# Mutations in a nanobody against a PEP-CTERM protein

The target is a PEP-CTERM protein-sorting domain-containing protein from the Telluria group.

Target sequence: MVHVAGHALCFSSRTSLLGNAMKTFITKIMGLATMAASLLAAPLAHAVPFSLTMQTDGFGYMFGNDATPLPGPLNVSNFLSVRNPQLDDPAADIQSIIRFDTSALTPLLTSGQPLVVNSARLQLDFLGQGGEPTTTRLNAGLGGTDSWTQASSSTELWNNYTQVLGNTLFVAGTPEGLVDIDLPGLSIDDFGNDELLSLLLFADENLGPAFNELFFGAGDTPSGTTGAAPRLILDISVRGAEVPEPGSLLLVALGLGACAVVRRRRT

Starting nanobody, numbered sequentially along the chain: QLQLVESGGGLVQAGGSMRLSCAASRNYSFMEMGWHRQAPGKQRELVAKIQFRKTDYADSVKGRFTISRDNTKNTVYLQMNSLKVEDTAVYYCAATPGYGGPTYWGQGTQVTVSS

Predicted complex (target, then binder):
Amino acid sequence: MVHVAGHALCFSSRTSLLGNAMKTFITKIMGLATMAASLLAAPLAHAVPFSLTMQTDGFGYMFGNDATPLPGPLNVSNFLSVRNPQLDDPAADIQSIIRFDTSALTPLLTSGQPLVVNSARLQLDFLGQGGEPTTTRLNAGLGGTDSWTQASSSTELWNNYTQVLGNTLFVAGTPEGLVDIDLPGLSIDDFGNDELLSLLLFADENLGPAFNELFFGAGDTPSGTTGAAPRLILDISVRGAEVPEPGSLLLVALGLGACAVVRRRRT
Amino acid sequence: QLQLVESGGGLVQAGGSMRLSCAASRNYSFMEMGWHRQAPGKQRELVAKIQFRKTDYADSVKGRFTISRDNTKNTVYLQMNSLKVEDTAVYYCAATPGYGGPTYWGQGTQVTVSS
């Protein structure tokens, strides 16, 4: 007696003269089975790691010296810059800040599934070095805030990171082009509900007054395009999810088939 | 202060080739460098510019002129091929540092294309 008035899972059949309560009851049972099967299948879709790429939402750079930033808004150009020489000069250091649009994570974060970041990397387009190139450690710090704009004060953003997520070395022979910086310190808990994530880029202090300055692409800007914009690339999976056995998928298929057979018999 | 030293230039026959050089006193791979020219009675106009890997050319020279940079020598080159009488001008090297700095200019070098 399964009759579904236009429902997709059980195609229409001859109208039954049975009471509306029986039709409603069978429709509810079919809906519950379909909902249960959909819930059981959802973890399977995320049992294998998959990749998400987040694009730059905003960027800027700022001048300072160790703990003392130069006041003023963020500087914006058609490139990003990082510099940290051993100088007693209030503008000797340069830090860059990047904000990423993380809205691609929102459906996963709101699903209630326990997510794991298996790996994360910051992809930069390395444009070259300035000054006197030497071995330079570039650090990526988890930004202390996402609420900044290019009009925000450098004083609020200078050294404003909560932890170093990863780093890499640049040496005098480092080729130009795309460079990946592993971020082993980045976890799913570092993503809030604002659909943004900020990274602060800064270098270890170089010895002596000579400096190495690193330049990276910023993408399309009002000042022009000099290279690719930064990207944040995540490999994600569902922690502890089990893959349904093939028999479980067969039981769901038999449930849907049984619904169709019952409807036809009520001619 | 940034100094720009131009070399090359002179007299060349139409259809010929010439290479201009501009040596800079400091390394500035981030600096936008390029060439401008000024014909008699005309305003100075952009010919070509380069910053990192990005180049840009005036429409009148596309396909004939090539700008390049050798960062190990702090030098920017303008290779000029298939020269026309209309290319006759004083050619100026220009450099604009990033971070809001002013544009620096060379003294200029004469290029004369005879028919």

All structures and changes in binding described here are computed predictions, and none has been measured.

Design 1. The binder receives leucine in place of Arg53, in CDR2, and alanine in place of Tyr99, in CDR3. The parent, here the starting nanobody, cannot be placed reliably on the target, so neither old residue has known partners. The predicted effect is negative, and the parent stays. The variant's position is also uncertain, and losing a charge cannot be separated from losing a ring.

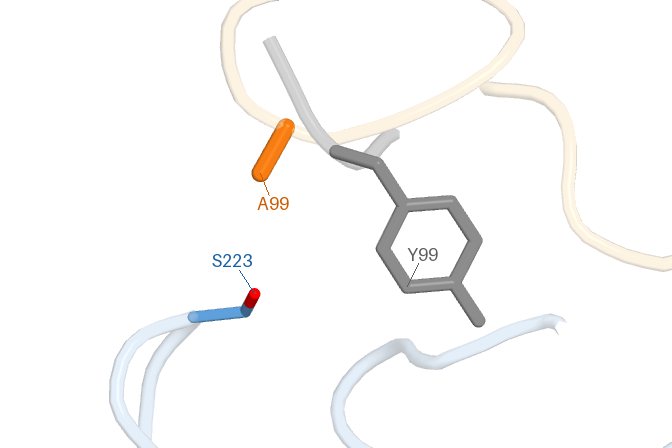
Alanine (orange) in place of binder Tyr99 (gray), with target Ser223 (blue) and the parent laid onto the new pose. Only one of the repeated predictions is pictured each time, with dashes for its possible hydrogen bonds; the discussion ignores those that don't recur across predictions.

Design 2. Valine goes in place of the binder's Phe52, a CDR2 residue whose contacts are unresolved in the parent. The predicted effect is negative, so phenylalanine remains. A small branched side chain may supply too little nonpolar surface, though no dependable structure confirms this.

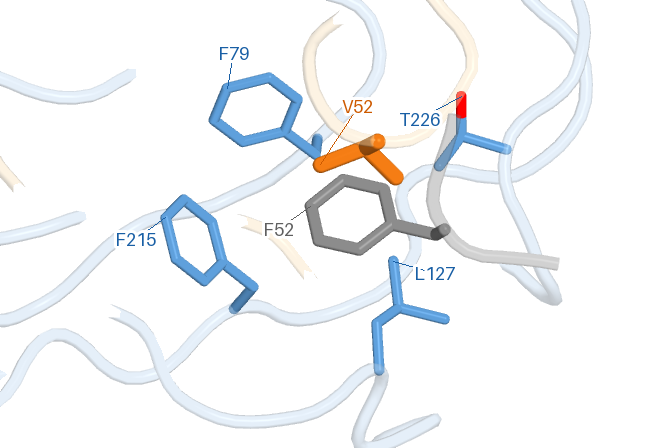
Valine in place of binder Phe52, with target Phe79, Leu127, Phe215 and Thr226.

Design 3. The mutation is proline in place of the binder's Tyr99, which has no defined partners. Its predicted effect is negative, and it is dropped. Proline restricts the backbone and lacks an amide hydrogen to donate, either of which could hinder CDR3.

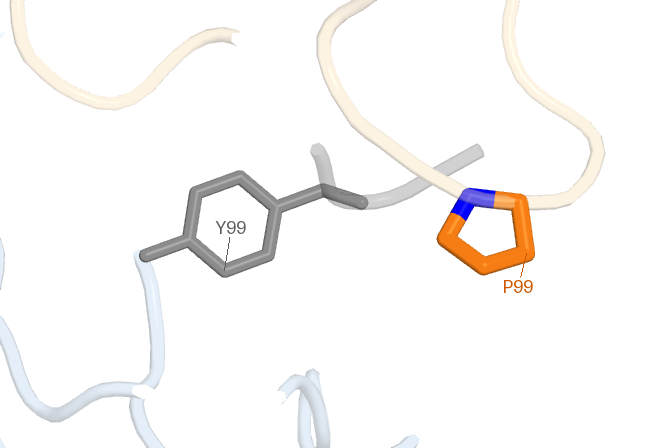
Proline in place of binder Tyr99, with the parent overlaid on the new pose and no target residue near enough to draw.

Design 4. The binder takes methionine in place of Phe52 and tryptophan in place of Tyr99, two residues without established contacts. Together they have a negative predicted effect, and neither is kept. One ring becomes a flexible chain while the other grows, and the uncertain model cannot show which matters.

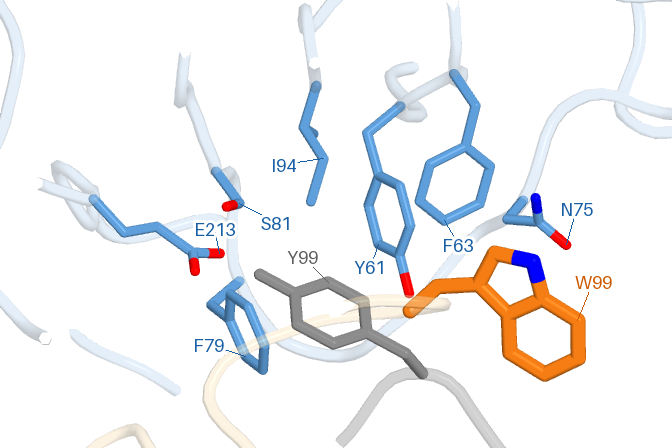
Tryptophan in place of binder Tyr99, with target residues including Tyr61, Phe63, Phe79 and Glu213.

Design 5. Threonine in place of the binder's Asp56, in CDR2, accompanies phenylalanine in place of Tyr99. What the old residues touch is unknown. The predicted effect is negative, leaving the parent unchanged. The pair removes a negative charge and the tyrosine hydroxyl, but no reliable contacts explain the result.

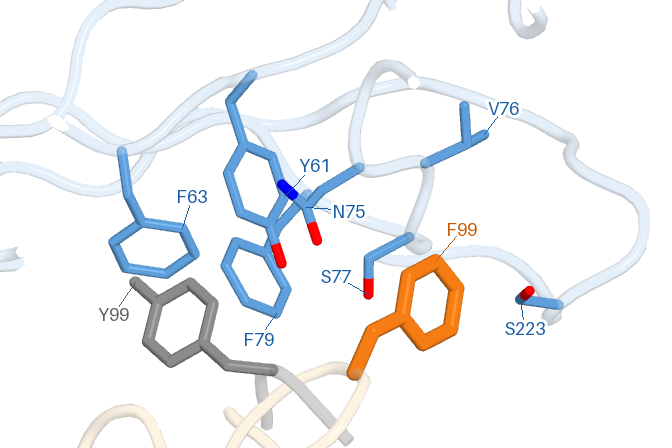
Phenylalanine in place of binder Tyr99, with target residues including Tyr61, Phe63, Ser77 and Phe79.

Design 6. The binder's CDR2 gets tyrosine in place of Phe52 and lysine in place of Arg53, neighbors whose partners are undetermined. For this pair the predicted effect is negative, and both are discarded. Aromatic character and positive charge survive, so the added hydroxyl or the loss of arginine's broad hydrogen-bonding group may be responsible.

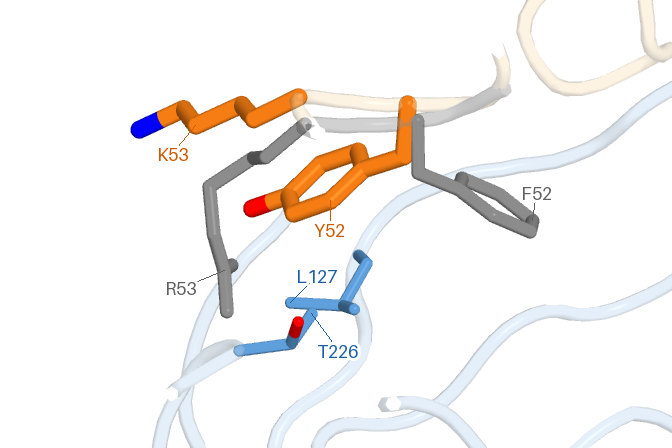
Tyrosine and lysine in place of binder Phe52 and Arg53, with target Leu127 and Thr226 and the parent overlaid on the new pose.

Design 7. Aspartate stands in place of the binder's Gln51, a CDR2 residue with no assignable contacts. The predicted effect is negative, and glutamine stays. The new side chain is shorter and charged, but the modelled complex is too uncertain to supply a cause.

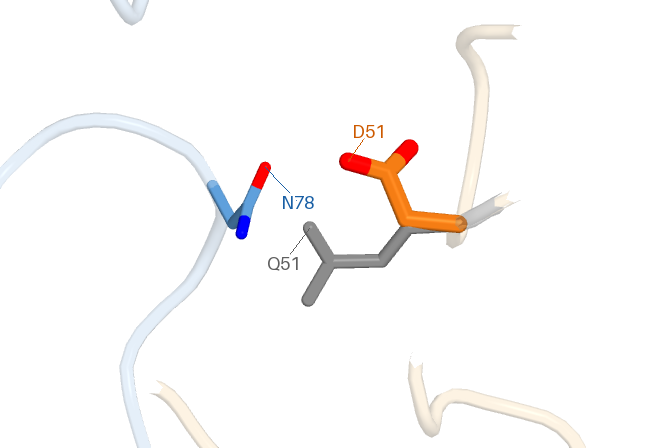
Aspartate in place of binder Gln51, with target Asn78 and the parent overlaid on the new pose.

Design 8. The binder carries arginine in place of Ser29, in CDR1, and isoleucine in place of Gln51. Neither old residue can be located against the target. The combination has a negative predicted effect and is set aside. Either the long cationic chain or the branched nonpolar one could account for this.

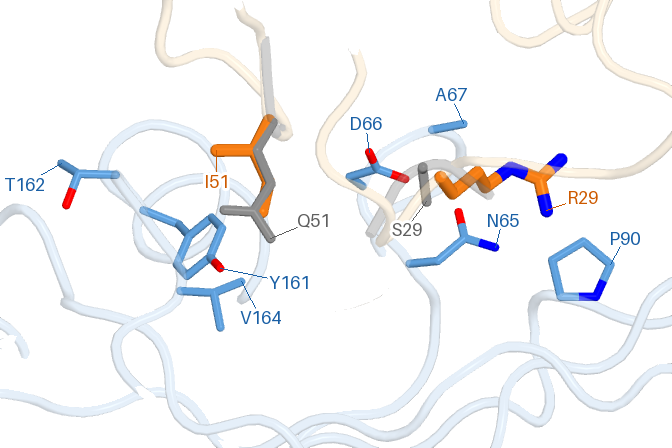
Arginine and isoleucine in place of binder Ser29 and Gln51, with target residues including Asn65, Asp66 and Tyr161 and the parent overlaid on the new pose.

Design 9. Lysine goes in place of the binder's Gln51, whose surroundings on the target are undefined. The predicted effect is negative, so the parent stands. Since aspartate also loses ground, the sign of the charge seems unlikely to be the whole explanation.

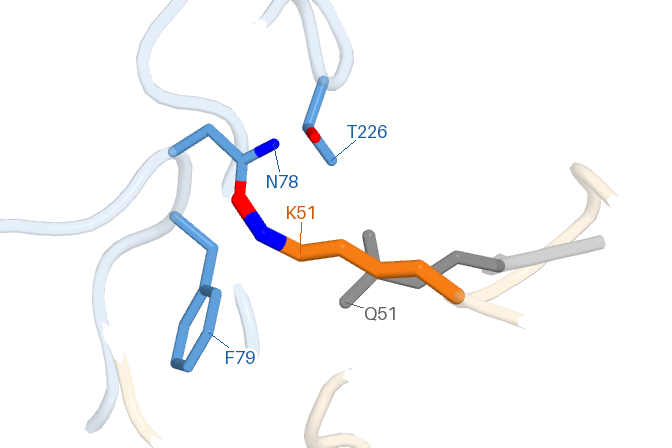
Lysine in place of binder Gln51, with target Asn78, Phe79 and Thr226.

Design 10. Methionine in place of the binder's Gln51 is paired with phenylalanine in place of Tyr99, both at sites without known partners. The predicted effect is negative, and neither carries forward. Each mutation removes a polar group while roughly preserving size, but their separate contributions are unknown.

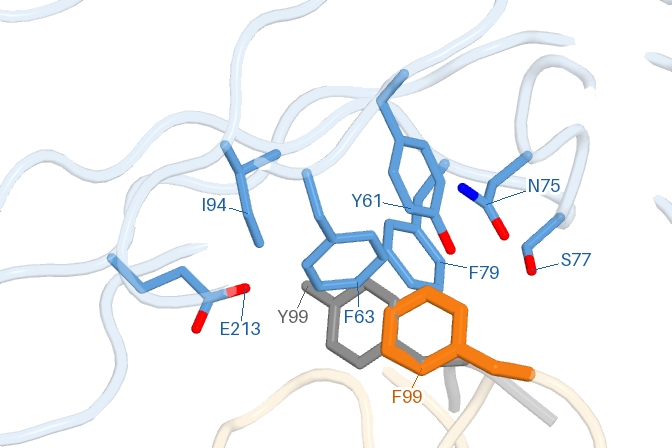
Phenylalanine in place of binder Tyr99, with target residues including Tyr61, Phe63, Ile94 and Glu213.

Design 11. The binder has glutamate in place of Gln51, for which the parent gives no trustworthy contacts. This has a negative predicted effect, and glutamine is retained. The two residues are nearly the same shape, which suggests a preference for the neutral amide, although there is no firm structure to support it.

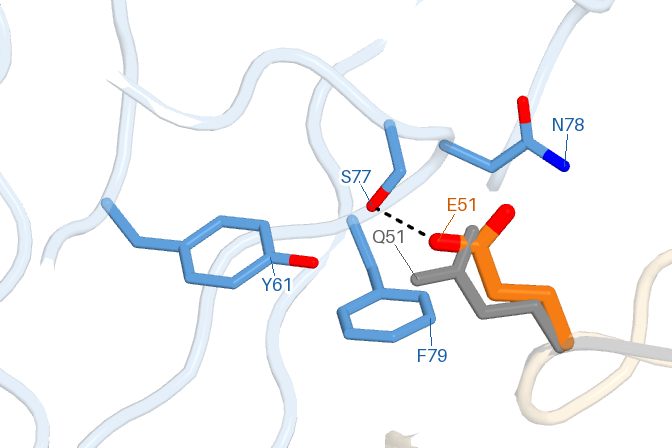
Glutamate in place of binder Gln51, with target Tyr61, Ser77, Asn78 and Phe79 and the parent overlaid on the new pose.

Design 12. The binder's CDR1 receives glutamine in place of Tyr28 and tyrosine in place of Ser29, neighbors whose contacts are unresolved. The predicted effect is positive, and this design becomes the parent. The binder now has a defined position. Its Tyr29 lies against target Leu127, Gly128 and Phe215, and hydrogen bonds to target Glu176 and the Leu127 backbone. Binder Gln28 makes no consistent contact. Tyrosine plausibly suits this mixed surface by offering both a ring and a hydroxyl, but neither mutation is tested alone, so the credit belongs to the pair.

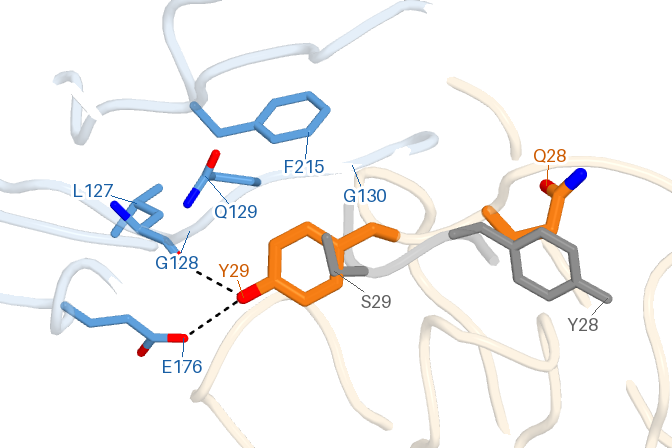
Glutamine and tyrosine in place of binder Tyr28 and Ser29, with target residues including Leu127, Gly128, Glu176 and Phe215.

Design 13. Valine goes in place of the binder's Tyr99, which only grazes target Ser77 in the parent. The predicted effect is strongly positive, and valine joins the CDR1 mutations in a new parent. Val99 nestles against target Tyr61, Phe63, Phe79 and Glu213, while its backbone hydrogen bonds to target Arg83 and Glu213. A compact nonpolar side chain probably fits this aromatic patch and lets the backbone approach its polar partners. Alanine might be too small, the aromatic residues too bulky and proline too constrained. Those substitutions, however, are tested on the starting nanobody, and only proline by itself.

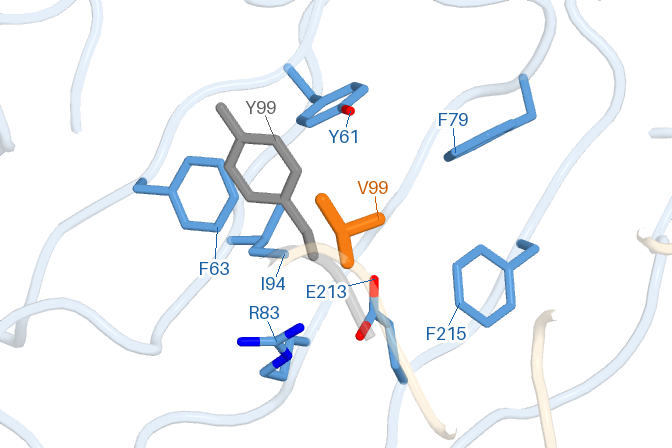
Valine in place of binder Tyr99, with target residues including Tyr61, Phe63, Phe79, Arg83 and Glu213 and the preceding parent overlaid on the new pose.

Design 14. Histidine goes in place of the binder's Phe52, which rests against target Phe79, Leu127, Phe215 and Thr226. Here the predicted effect is strongly negative, and the parent is kept. His52 still meets the three hydrophobic residues but loses Thr226. CDR1 also shifts: binder Asn27 and Tyr29 leave target Pro133, and Tyr29 gives up a backbone hydrogen bond with target Gly131, returning to Leu127, Gly128 and Phe215. The smaller, more polar ring probably matches this greasy surface poorly. A preference for a large, fully nonpolar ring also fits the result for valine alone, and those for methionine and tyrosine in paired mutations.

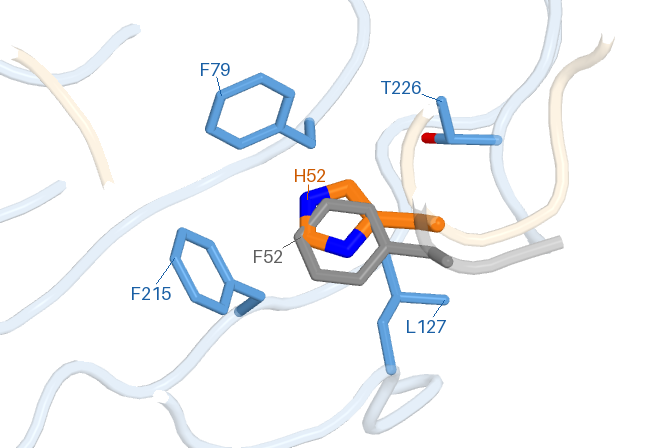
Histidine in place of binder Phe52, with target Phe79, Leu127, Phe215 and Thr226.

The best of the series is design 13, which carries Gln28, Tyr29 and Val99. Its predicted binding is far better than that of the starting nanobody, and its interface is modelled with confidence.

Final sequence: QLQLVESGGGLVQAGGSMRLSCAASRNQYFMEMGWHRQAPGKQRELVAKIQFRKTDYADSVKGRFTISRDNTKNTVYLQMNSLKVEDTAVYYCAATPGVGGPTYWGQGTQVTVSS

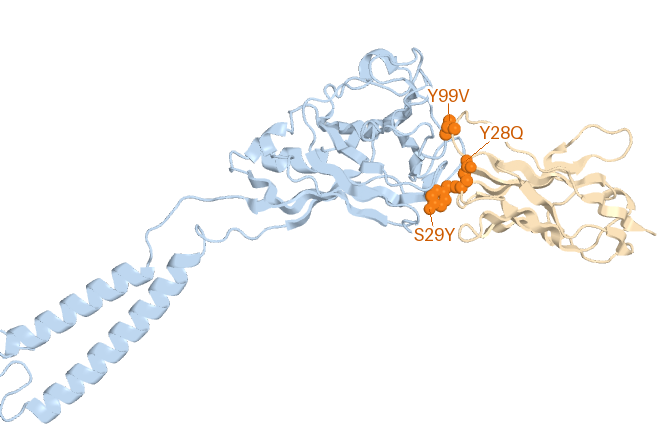
The whole final complex, with the target pale blue, the binder pale orange and the side chains that differ from the start as orange spheres.

The predictions favor a binder that covers two adjoining hydrophobic patches, both built largely from the target's strands. At binder position 99 they favor compact, nonpolar valine against target Tyr61, Phe63 and Phe79, with its backbone available to Arg83 and Glu213. At position 52 they favor phenylalanine against target Phe79, Leu127 and Phe215. Binder Met31 also touches Phe215, though it is never varied.

Polar and loop contacts complete the modelled interface. In CDR1 the favored pair is Gln28 and Tyr29. In the final complex, the glutamine touches target Gly131, while the tyrosine lies along target Gln129, Gly130 and Pro133 and hydrogen bonds to the backbones of Gly131 and Gly173. Binder Arg53 forms salt bridges with target Asp125 and Glu176 and a hydrogen bond to the Phe126 backbone, and binder Arg26 pairs with target Glu132. Positive charge therefore appears suitable at both positions, although neither is tested in isolation.

The predictions argue against a smaller or more polar residue at binder position 52, against tyrosine or proline at 99, and, at least in the starting nanobody, against a charge of either sign in place of Gln51.